The target is the FAD assembly factor SdhE from Kangiella.

Target sequence: MTDEQLKKLHWASRRGMLELDVVLIPYLEEEACQFDDAKSAEYATFLEQDDPDLYAWIMGYETPKPEFEGFVIAIKEFINKKIK

Starting antibody Fv, numbered sequentially along each chain: VH: QVQLVQSGAEVKKPGASVKVSCKASGYTFLAYELSWVRQAPGQGIEWMGWIIPFFGSANYAQKVQGRVTMTTDRSTSTAYMDLRSLRSDDTAVYYCARLKRPFEVDPNSPDNIPVWGQGTTVTVSS VL: DVVMTQSPLSLPVTLGQPASISCRSSQSLLLKYGYNPLNWFQQRPGQSPRRLIYKGSNRDSGVPDRFSGSGSGTDFTLKISRVEAEDVGFYYCMQHSPNSVTFGGGTKVEIK

Structure prediction before any mutation:
């Protein structure tokens, strides 16, 4: 992806909600920054979802929309790697 | 084995504060939500709030909002519940309970079985 | 907050007979994608609670098949098909939504 696309994703990852910021910002910096152009566009659409939905999906309170299930699983796996 | 071990019984006067500890062992402390509940003599179970150690954030029941603080110490895998401005109707057995694993990727995992502490009796006498 | 109302509060039963406990929530518990975060706990005298049922109807490992849960949305039921002596104690429903946990008032099961 371009530097401009990465800056936009970085801005979108900063939610102002502690629980989402401590998850989404490191996930972008360490993993999602390496997505190809197609996956970066899909990830941008994921980041457009509302904070309550993102929170509920990542915390396992609700089943994510099918198109975002892959990102939610990857984020949960990322968090589990950070928890030691 | 998974355990939650709580601090001992407390006797307090109205207006005082109490801090109950809950030491976790046998599992990854950061991976789970930890709830505090209480049970007054002869009464049902009342939820007081939870803390998520990974975030360090807490969510409190409306009835105790403003009087309760929940914290953790990651280095000792210990959670604390501090209840202030005690009243006689705060007399109860207080429990910490591991009720949910956030970030679980396998929906069929048995790791989501609840675990309860042994309880801490707090008596507030006028 | 979600209010959970149990009935009956006291349930004397004869050994070997069925028992049924009702739990009603003040608002629907049915989550957007199709399950209810409704649990049933048993608390034997002098012991910590033990979960019997999760997600409305799923039995935990090691829970006898005489225990079953049913219902959806606002109305939930715990059934014991044949009450045994070790079933004496308190039973609580509990909801675990994204924002809170709420317990029902409890039902005391005792042998007549």
């Amino acid at each position: 992806m371009t530097d401009e696309q990465l800056k936009k994703l970085h801005w979108a990852s900063r939610r102002g909600m502690l629980e989402l910021d401590v998850v989404l910002i490191p996930y972008l910096e360490e993993e999602a920054c390496q997505f190809d152009d197609a996956k970066s566009a899909e990830y941008a659409t994921f980041l457009e979802q509302d904070d309550p939905d993102l929170y509920a999906w990542i915390m396992g309170y609700e089943t994510p929309k099918p198109e975002f299930e892959g990102f939610v699983i990857a984020i949960k796996e990322f968090i589990n790697k950070k928890i030691k | 084995q998974v355990q939650l071990v709580q601090s001992g019984a407390e006797v307090k006067k109205p207006g005082a504060s109490v801090k109950v500890s809950c030491k976790a062992s046998g599992y990854t402390f950061l991976a789970y939500e930890l709830s505090w509940v209480r049970q007054a003599p002869g009464q049902g179970i009342e939820w007081m709030g939870w803390i998520i150690p990974f975030f360090g954030s807490a969510n409190y029941a409306q009835k105790v909002q403003g009087r309760v603080t929940m914290t953790t110490d990651r280095s000792t895998s210990t959670a604390y519940m501090d209840l202030r401005s005690l009243r006689s109707d705060d007399t109860a057995v207080y429990y910490c309970a591991r009720l949910k694993r956030p970030f679980e990727v396998d929906p069929n995992s048995p790791d989501n079985i609840p675990v309860w502490g042994q309880g801490t009796t707090v008596t507030v006498s006028s | 907050d979600v209010v959970m109302t149990q009935s009956p509060l006291s349930l004397p039963v004869t050994l070997g007979q069925p028992a049924s406990i009702s739990c009603r929530s003040s608002q629907s518990l049915l989550l957007k994608y199709g399950y209810n975060p409704l649990n049933w706990f048993q608390q034997r005298p002098g012991q910590s609670p033990r979960r019997l049922i999760y997600k409305g109807s799923n039995r935990d490992s090691g829970v006898p098949d005489r225990f079953s849960g049913s219902g959806s949305g606002t109305d939930f039921t715990l059934k014991i098909s044949r009450v045994e002596a070790e079933d004496v104690g308190f039973y609580y429903c509990m909801q675990h939504s994204p924002n809170s946990v709420t317990f029902g008032g409890g039902t005391k099961v005792e042998i007549k």

All structures and binding effects described here are computed, not measured.

The first variant combines VH T28V, VH A31L and VL P98L, which are predicted to leave a far weaker binder. Originally, VH Thr28 grazes target Ile83, VH Ala31 rests against it, and VL Pro98 lies on target Tyr61. The variant has no reliable modelled pose, so contacts cannot explain the loss. The starting design remains the template for further mutation.

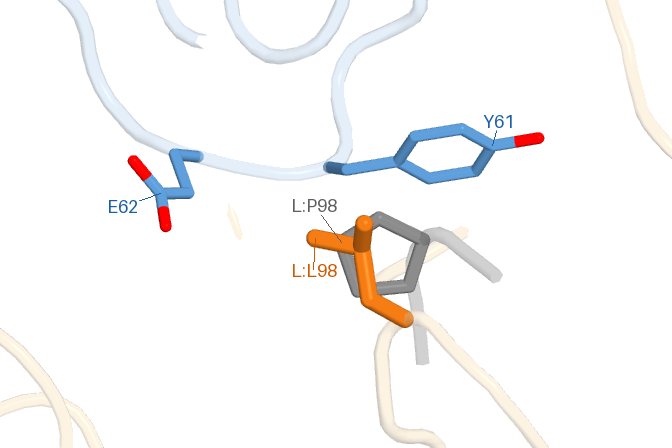
VL P98L near target Tyr61 and Glu62, with the old side chain gray, the new one orange and target residues blue. Here and below, any dashes link polar atoms that lie close in one sampled model; the text follows the consensus of the predictions, so the two can differ.

Carrying VH F54Y, VL Y33W and VL Y35N, the binder is predicted to bind better than the template. VH Tyr54 keeps its hold on target Ile79 and Ile83 and adds Val22. VL Trp33 trades target Thr63 for Trp57, Glu62 and Lys65, with its backbone hydrogen-bonded to Glu62. VL Asn35 also meets Glu62, where tyrosine had no stable partner. Broader CDR-L1 contact may explain the gain, and this variant becomes the template.

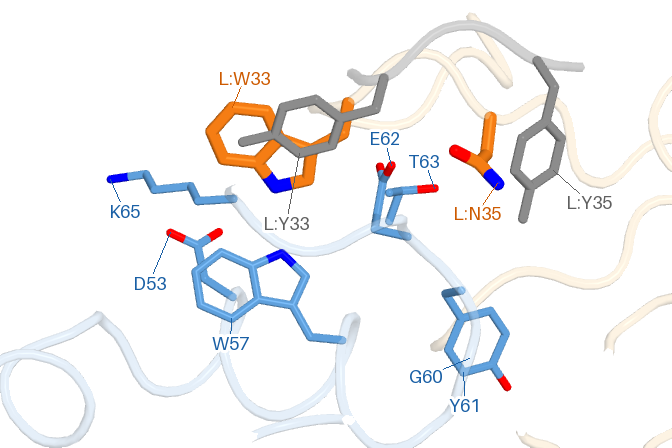
VL Y33W and Y35N beside target Trp57, Glu62, Thr63 and Lys65.

With VH S57H and VH K100V in place, the binder is expected to underperform the template. VH His57 preserves serine's hydrogen bond to target Glu19. VH Val100, however, loses lysine's contact with target Tyr61 and its hydrogen bond to the Met59 backbone. A short side chain without a donor is the likelier culprit, and both mutations are dropped.

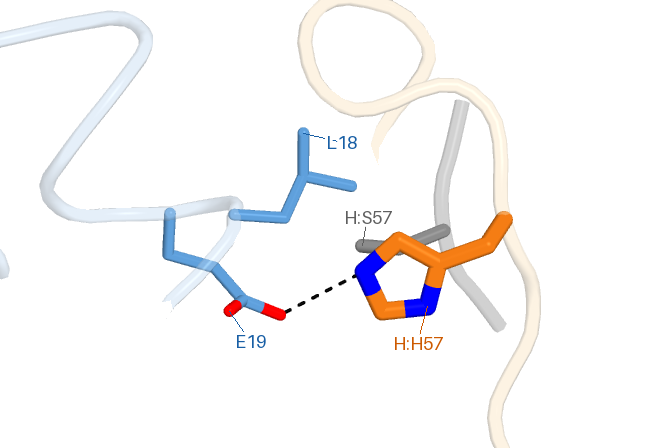
VH S57H beside target Leu18 and Glu19.

Following VH S57N and VL K32Y, predicted binding is greatly reduced. VH Asn57 still bonds to target Glu19 and adds contact with Leu18. VL Tyr32 touches target Glu62 but gives up lysine's salt bridge to Asp53, while VL Trp33 loses target Trp57. Removing the positive charge may unseat the loop from this acidic patch. The template stays.

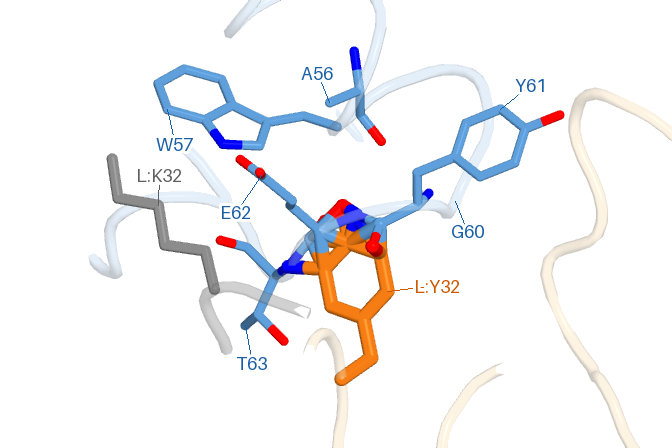
VL K32Y near target Trp57, Tyr61 and Glu62, with the old binder laid onto the new pose.

For VL L31W with VL S97A, the affinity prediction is a decline from the template. VL Trp31 covers target Tyr61 and Glu62 as leucine did, and VL Ala97, like serine, only skims Tyr61. VH Lys100 shifts its hydrogen bond from the target's Met59 backbone to that of Gly60. The extra bulk finds no new partner, though contacts do not clearly explain the decline. Neither mutation is kept.

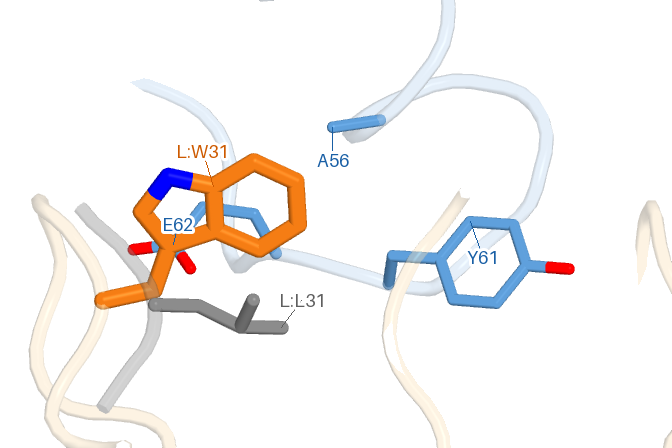
VL L31W beside target Tyr61 and Glu62.

VH R101Q and VH P102V yield a stronger predicted binder. VH Gln101 brushes target Asn80, as arginine did, and now Met59 too. VH Val102 takes over proline's contact with Met59, while VH Ser57 loses its bond to target Glu19. Replacing proline may let CDR-H3 settle better, but the contacts offer little explanation. Both mutations enter the template.

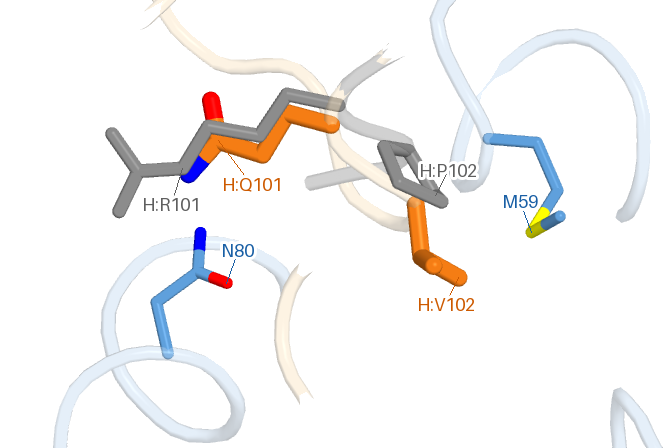
VH P102V and R101Q beside target Met59 and Asn80.

Carrying VL L31G and VL W33Y, the binder improves on the template in the model. VL Gly31 gives up leucine's contact with target Tyr61 and only grazes Glu62. The restored VL Tyr33 keeps all of tryptophan's partners in the template, including a hydrogen bond to target Asp53. Elsewhere, VH Gln101 gains a hydrogen bond to target Asn80. Smaller side chains may ease the loop's fit, and this becomes the template.

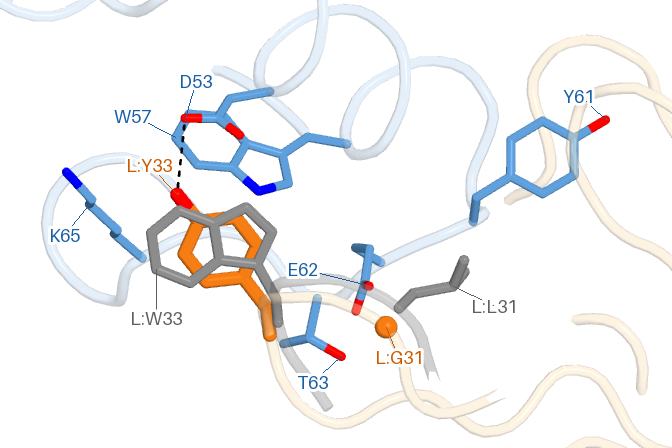
VL W33Y and L31G near target Asp53, Trp57, Tyr61, Glu62 and Lys65.

With VH F55H, VH Q101A and VL G31Q in place, the binder is predicted to fall far short of the template. The more polar VH His55 loses phenylalanine's contact with target Val22, and VH Ala101 cannot bond to Asn80. VH Phe103 and Glu104 also lose backbone bonds to target Asn80 and Lys76. VL Gln31 gains a bond to the target's Tyr61 backbone, apparently too little to compensate. All are discarded.

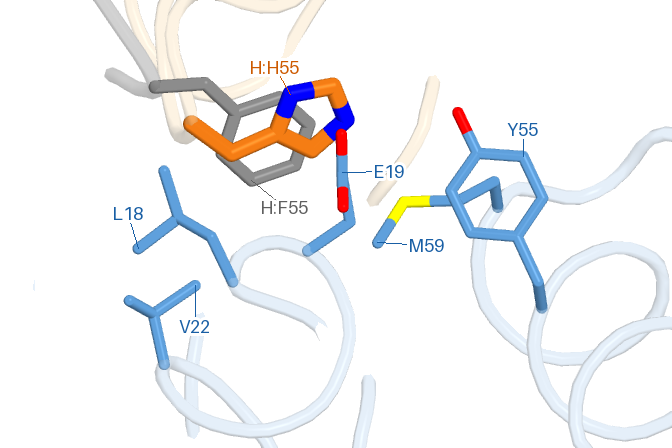
VH F55H beside target Glu19, Val22 and Met59.

Following VH F55Y and VL K55V, computed binding drops sharply. VH Tyr55 retains phenylalanine's contacts with target Glu19, Val22 and Met59, whereas VL Val55 loses lysine's faint touch on Gly60. The hydrogen bonds to target Asn80 from VH Gln101 and to Asp53 from VL Tyr33 disappear. The added hydroxyl may suit this largely nonpolar patch poorly, but either mutation could be responsible. The template stands.

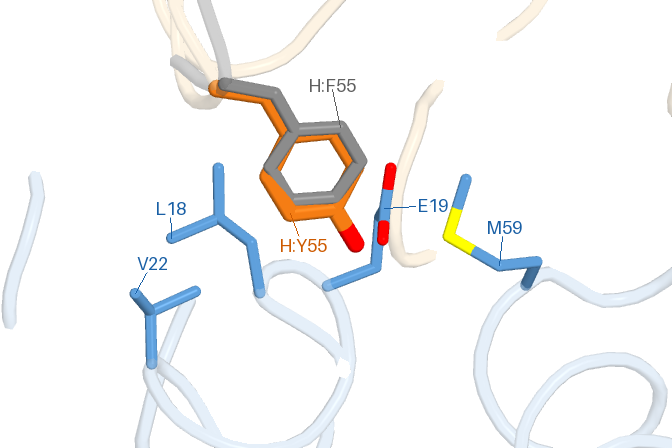
VH F55Y beside target Glu19, Val22 and Met59.

For VH V105I, VL G34A and VL P98R together, predicted affinity is below the template's. VH Ile105 extends from target Lys76 to Glu77, VL Ala34 skims Glu62 as glycine did, and VL Arg98 adds target Tyr55 to Tyr61. Meanwhile, VH Phe103 loses target Ile83, and the bonds from VH Gln101 to Asn80 and from VL Asn35's backbone to Glu62 vanish. Peripheral gains seem to cost central contacts, and none is kept.

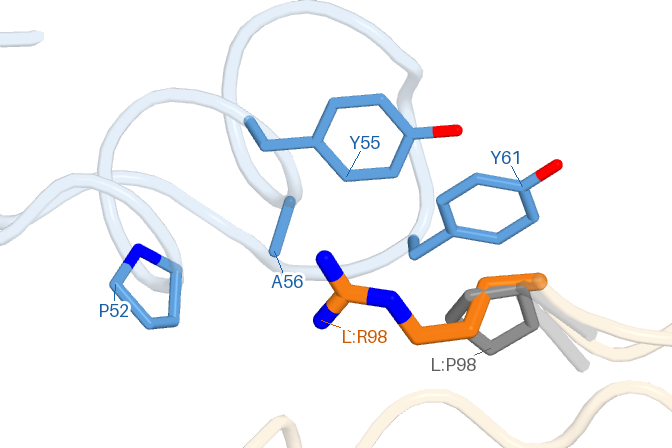
VL P98R near target Tyr55 and Tyr61.

VH Y54F and VH F103Y leave an about equally good binder in the prediction. VH Phe54 stays on target Ile83 and swaps Ile79 for Val22. VH Tyr103 keeps phenylalanine's hydrophobic contacts with target Val23, Ile58, Met59, Ile79 and Ile83, adding a hydrogen bond to the Glu19 backbone. Either ring seems acceptable at both sites, unless opposing effects cancel. The template is unchanged.

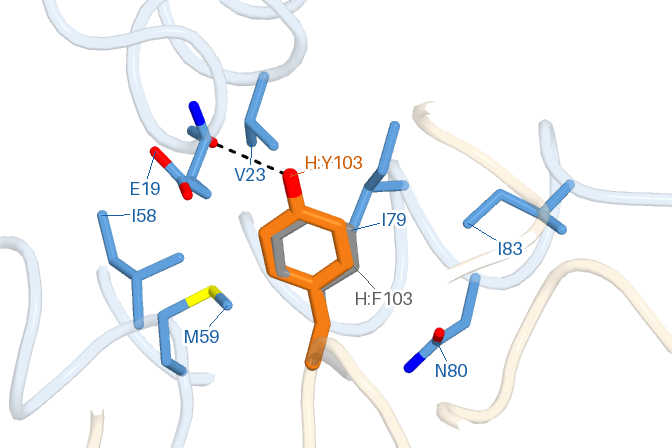
VH F103Y among target Glu19, Val23, Ile58, Met59, Ile79 and Ile83.

Carrying VH F55I, VH K100L and VL Y33L, the binder is expected to bind far worse than the template. VH Ile55 exchanges target Val22 for Leu18. VH Leu100 still touches target Tyr61 but cannot bond to the Met59 backbone. VL Leu33 abandons target Asp53, Trp57 and Glu62 for the stretch from Thr63 to Lys65. Losing rings and hydrogen bond donors could both matter, and the variant is set aside.

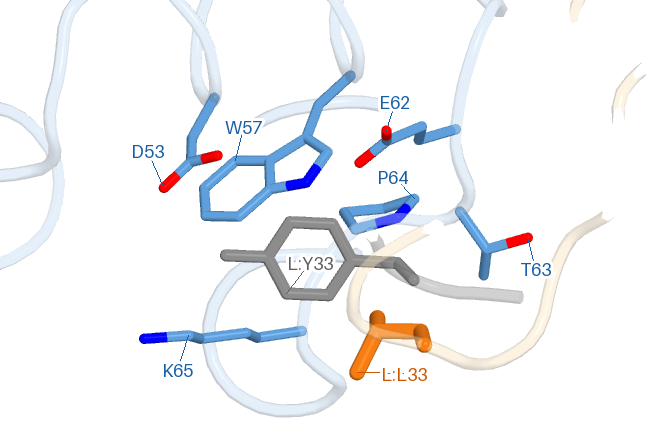
VL Y33L near target Asp53, Trp57, Thr63, Pro64 and Lys65.

With VH A31G and VH Q101Y in place, the modelled binder underperforms the template. VH Gly31, like alanine, is only marginally in contact with target Ile83. VH Tyr101 keeps the hydrogen bond to target Asn80 and also leans on it, but VH Phe103 loses target Val23, Ile58 and Met59. The bulkier neighbor may pull that ring from its hydrophobic site. Neither mutation is retained.

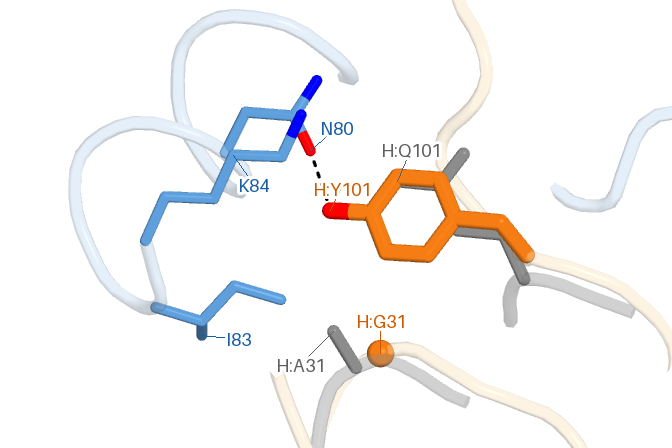
VH Q101Y and A31G near target Asn80, Ile83 and Lys84.

Following VL Y33P and VL S97V, predicted binding is much weaker. VL Val97 skims target Tyr61 as serine did. VL Pro33 keeps none of tyrosine's contacts, and the neighboring VL Lys32 and Asn35 rearrange their bonds. Proline has neither an aromatic ring nor a backbone NH, so it probably disrupts the loop's grip. The template stays.

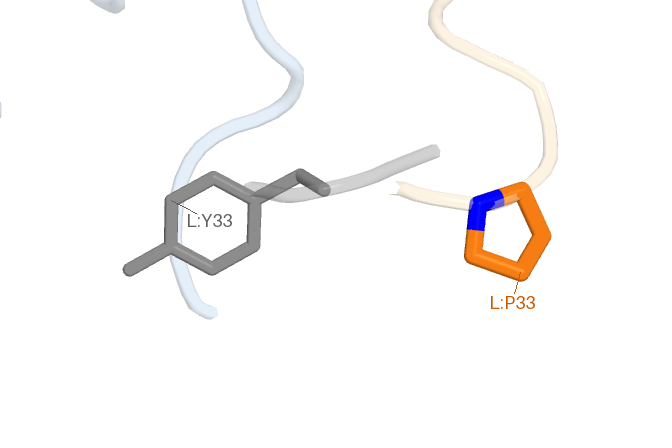
VL Y33P, with the old binder laid onto the new pose and no target residue close enough to draw.

For VH K100L with VL S97M, the affinity prediction is a steep decline. VH Leu100 again keeps target Tyr61 but forfeits the Met59 backbone bond, and VH Phe103 loses target Ile58 and Met59. VL Met97 loses serine's slight contact with Tyr61. Every variant replacing VH Lys100 fares worse, suggesting that its amine matters, although it is never changed alone. Both mutations are dropped.

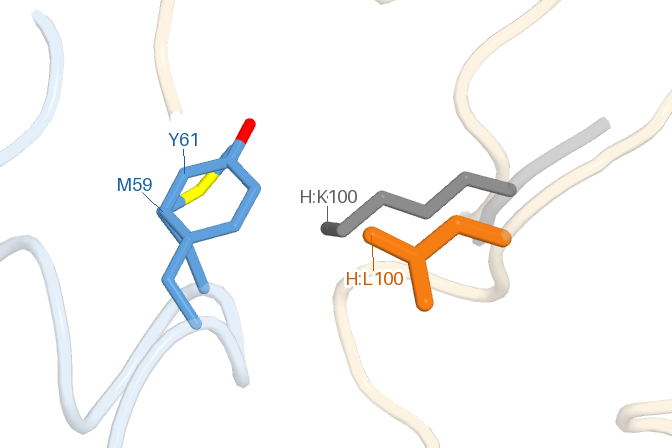
VH K100L beside target Met59 and Tyr61.

VH V102F and VL Y33I leave a much weaker predicted binder. VH Phe102 adds target Tyr61 to valine's Met59 contact, but VH Phe103 loses target Val23 and Ile58. VL Ile33 touches only target Thr63, shedding tyrosine's hydrogen bonds and its contact with Trp57. As with leucine, a branched aliphatic side chain seems a poor substitute for the ring. Neither mutation is kept.

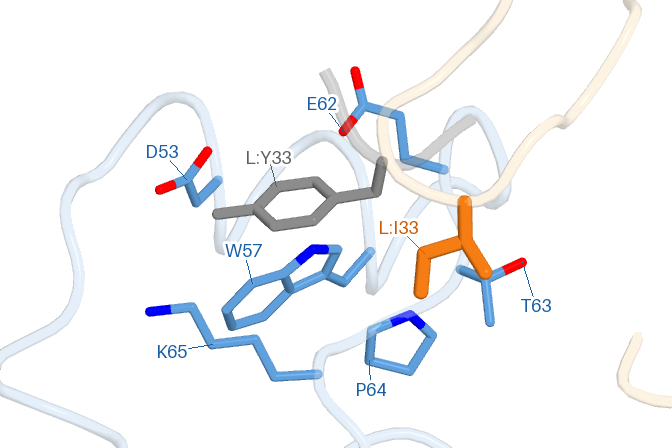
VL Y33I near target Asp53, Trp57, Glu62 and Thr63.

The best design is therefore the seventh variant, with a confidently modelled interface and far better predicted binding than the start. It carries VH F54Y, R101Q and P102V and VL L31G and Y35N, with VL Tyr33 back to its original identity.

Final design: VH: QVQLVQSGAEVKKPGASVKVSCKASGYTFLAYELSWVRQAPGQGIEWMGWIIPYFGSANYAQKVQGRVTMTTDRSTSTAYMDLRSLRSDDTAVYYCARLKQVFEVDPNSPDNIPVWGQGTTVTVSS VL: DVVMTQSPLSLPVTLGQPASISCRSSQSLLGKYGNNPLNWFQQRPGQSPRRLIYKGSNRDSGVPDRFSGSGSGTDFTLKISRVEAEDVGFYYCMQHSPNSVTFGGGTKVEIK

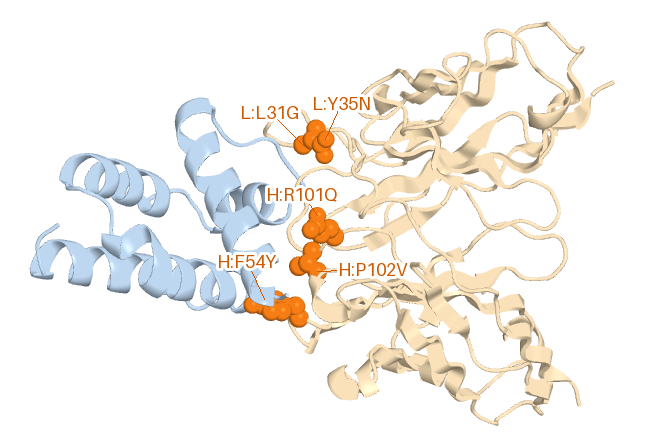
The final complex, with the target pale blue, the binder pale orange and side chains that differ from the start as orange spheres.

The predictions favor aromatic rings on the target's hydrophobic helical surface, from Val22 and Val23 through Ile58 and Met59 to Ile79 and Ile83. These are phenylalanine or tyrosine at VH 54 and 103, and phenylalanine at VH 55. Beside them, VH Lys100 supplies reach and a donor for the target's Met59 backbone, VH Gln101 bonds to Asn80, and VH Val102 covers Met59.

Around target Asp53, Trp57, Tyr61 and Glu62, the predictions favor a positive charge at VL 32, an aromatic hydrogen bond donor at VL 33, glycine at VL 31, asparagine at VL 35 and proline at VL 98. They disfavor removing VH Lys100 or VL Lys32, placing aliphatic residues or proline at VL 33, and adding bulk that draws VH Phe103 off its site. Since the mutations always come in groups, each single-position preference remains an inference.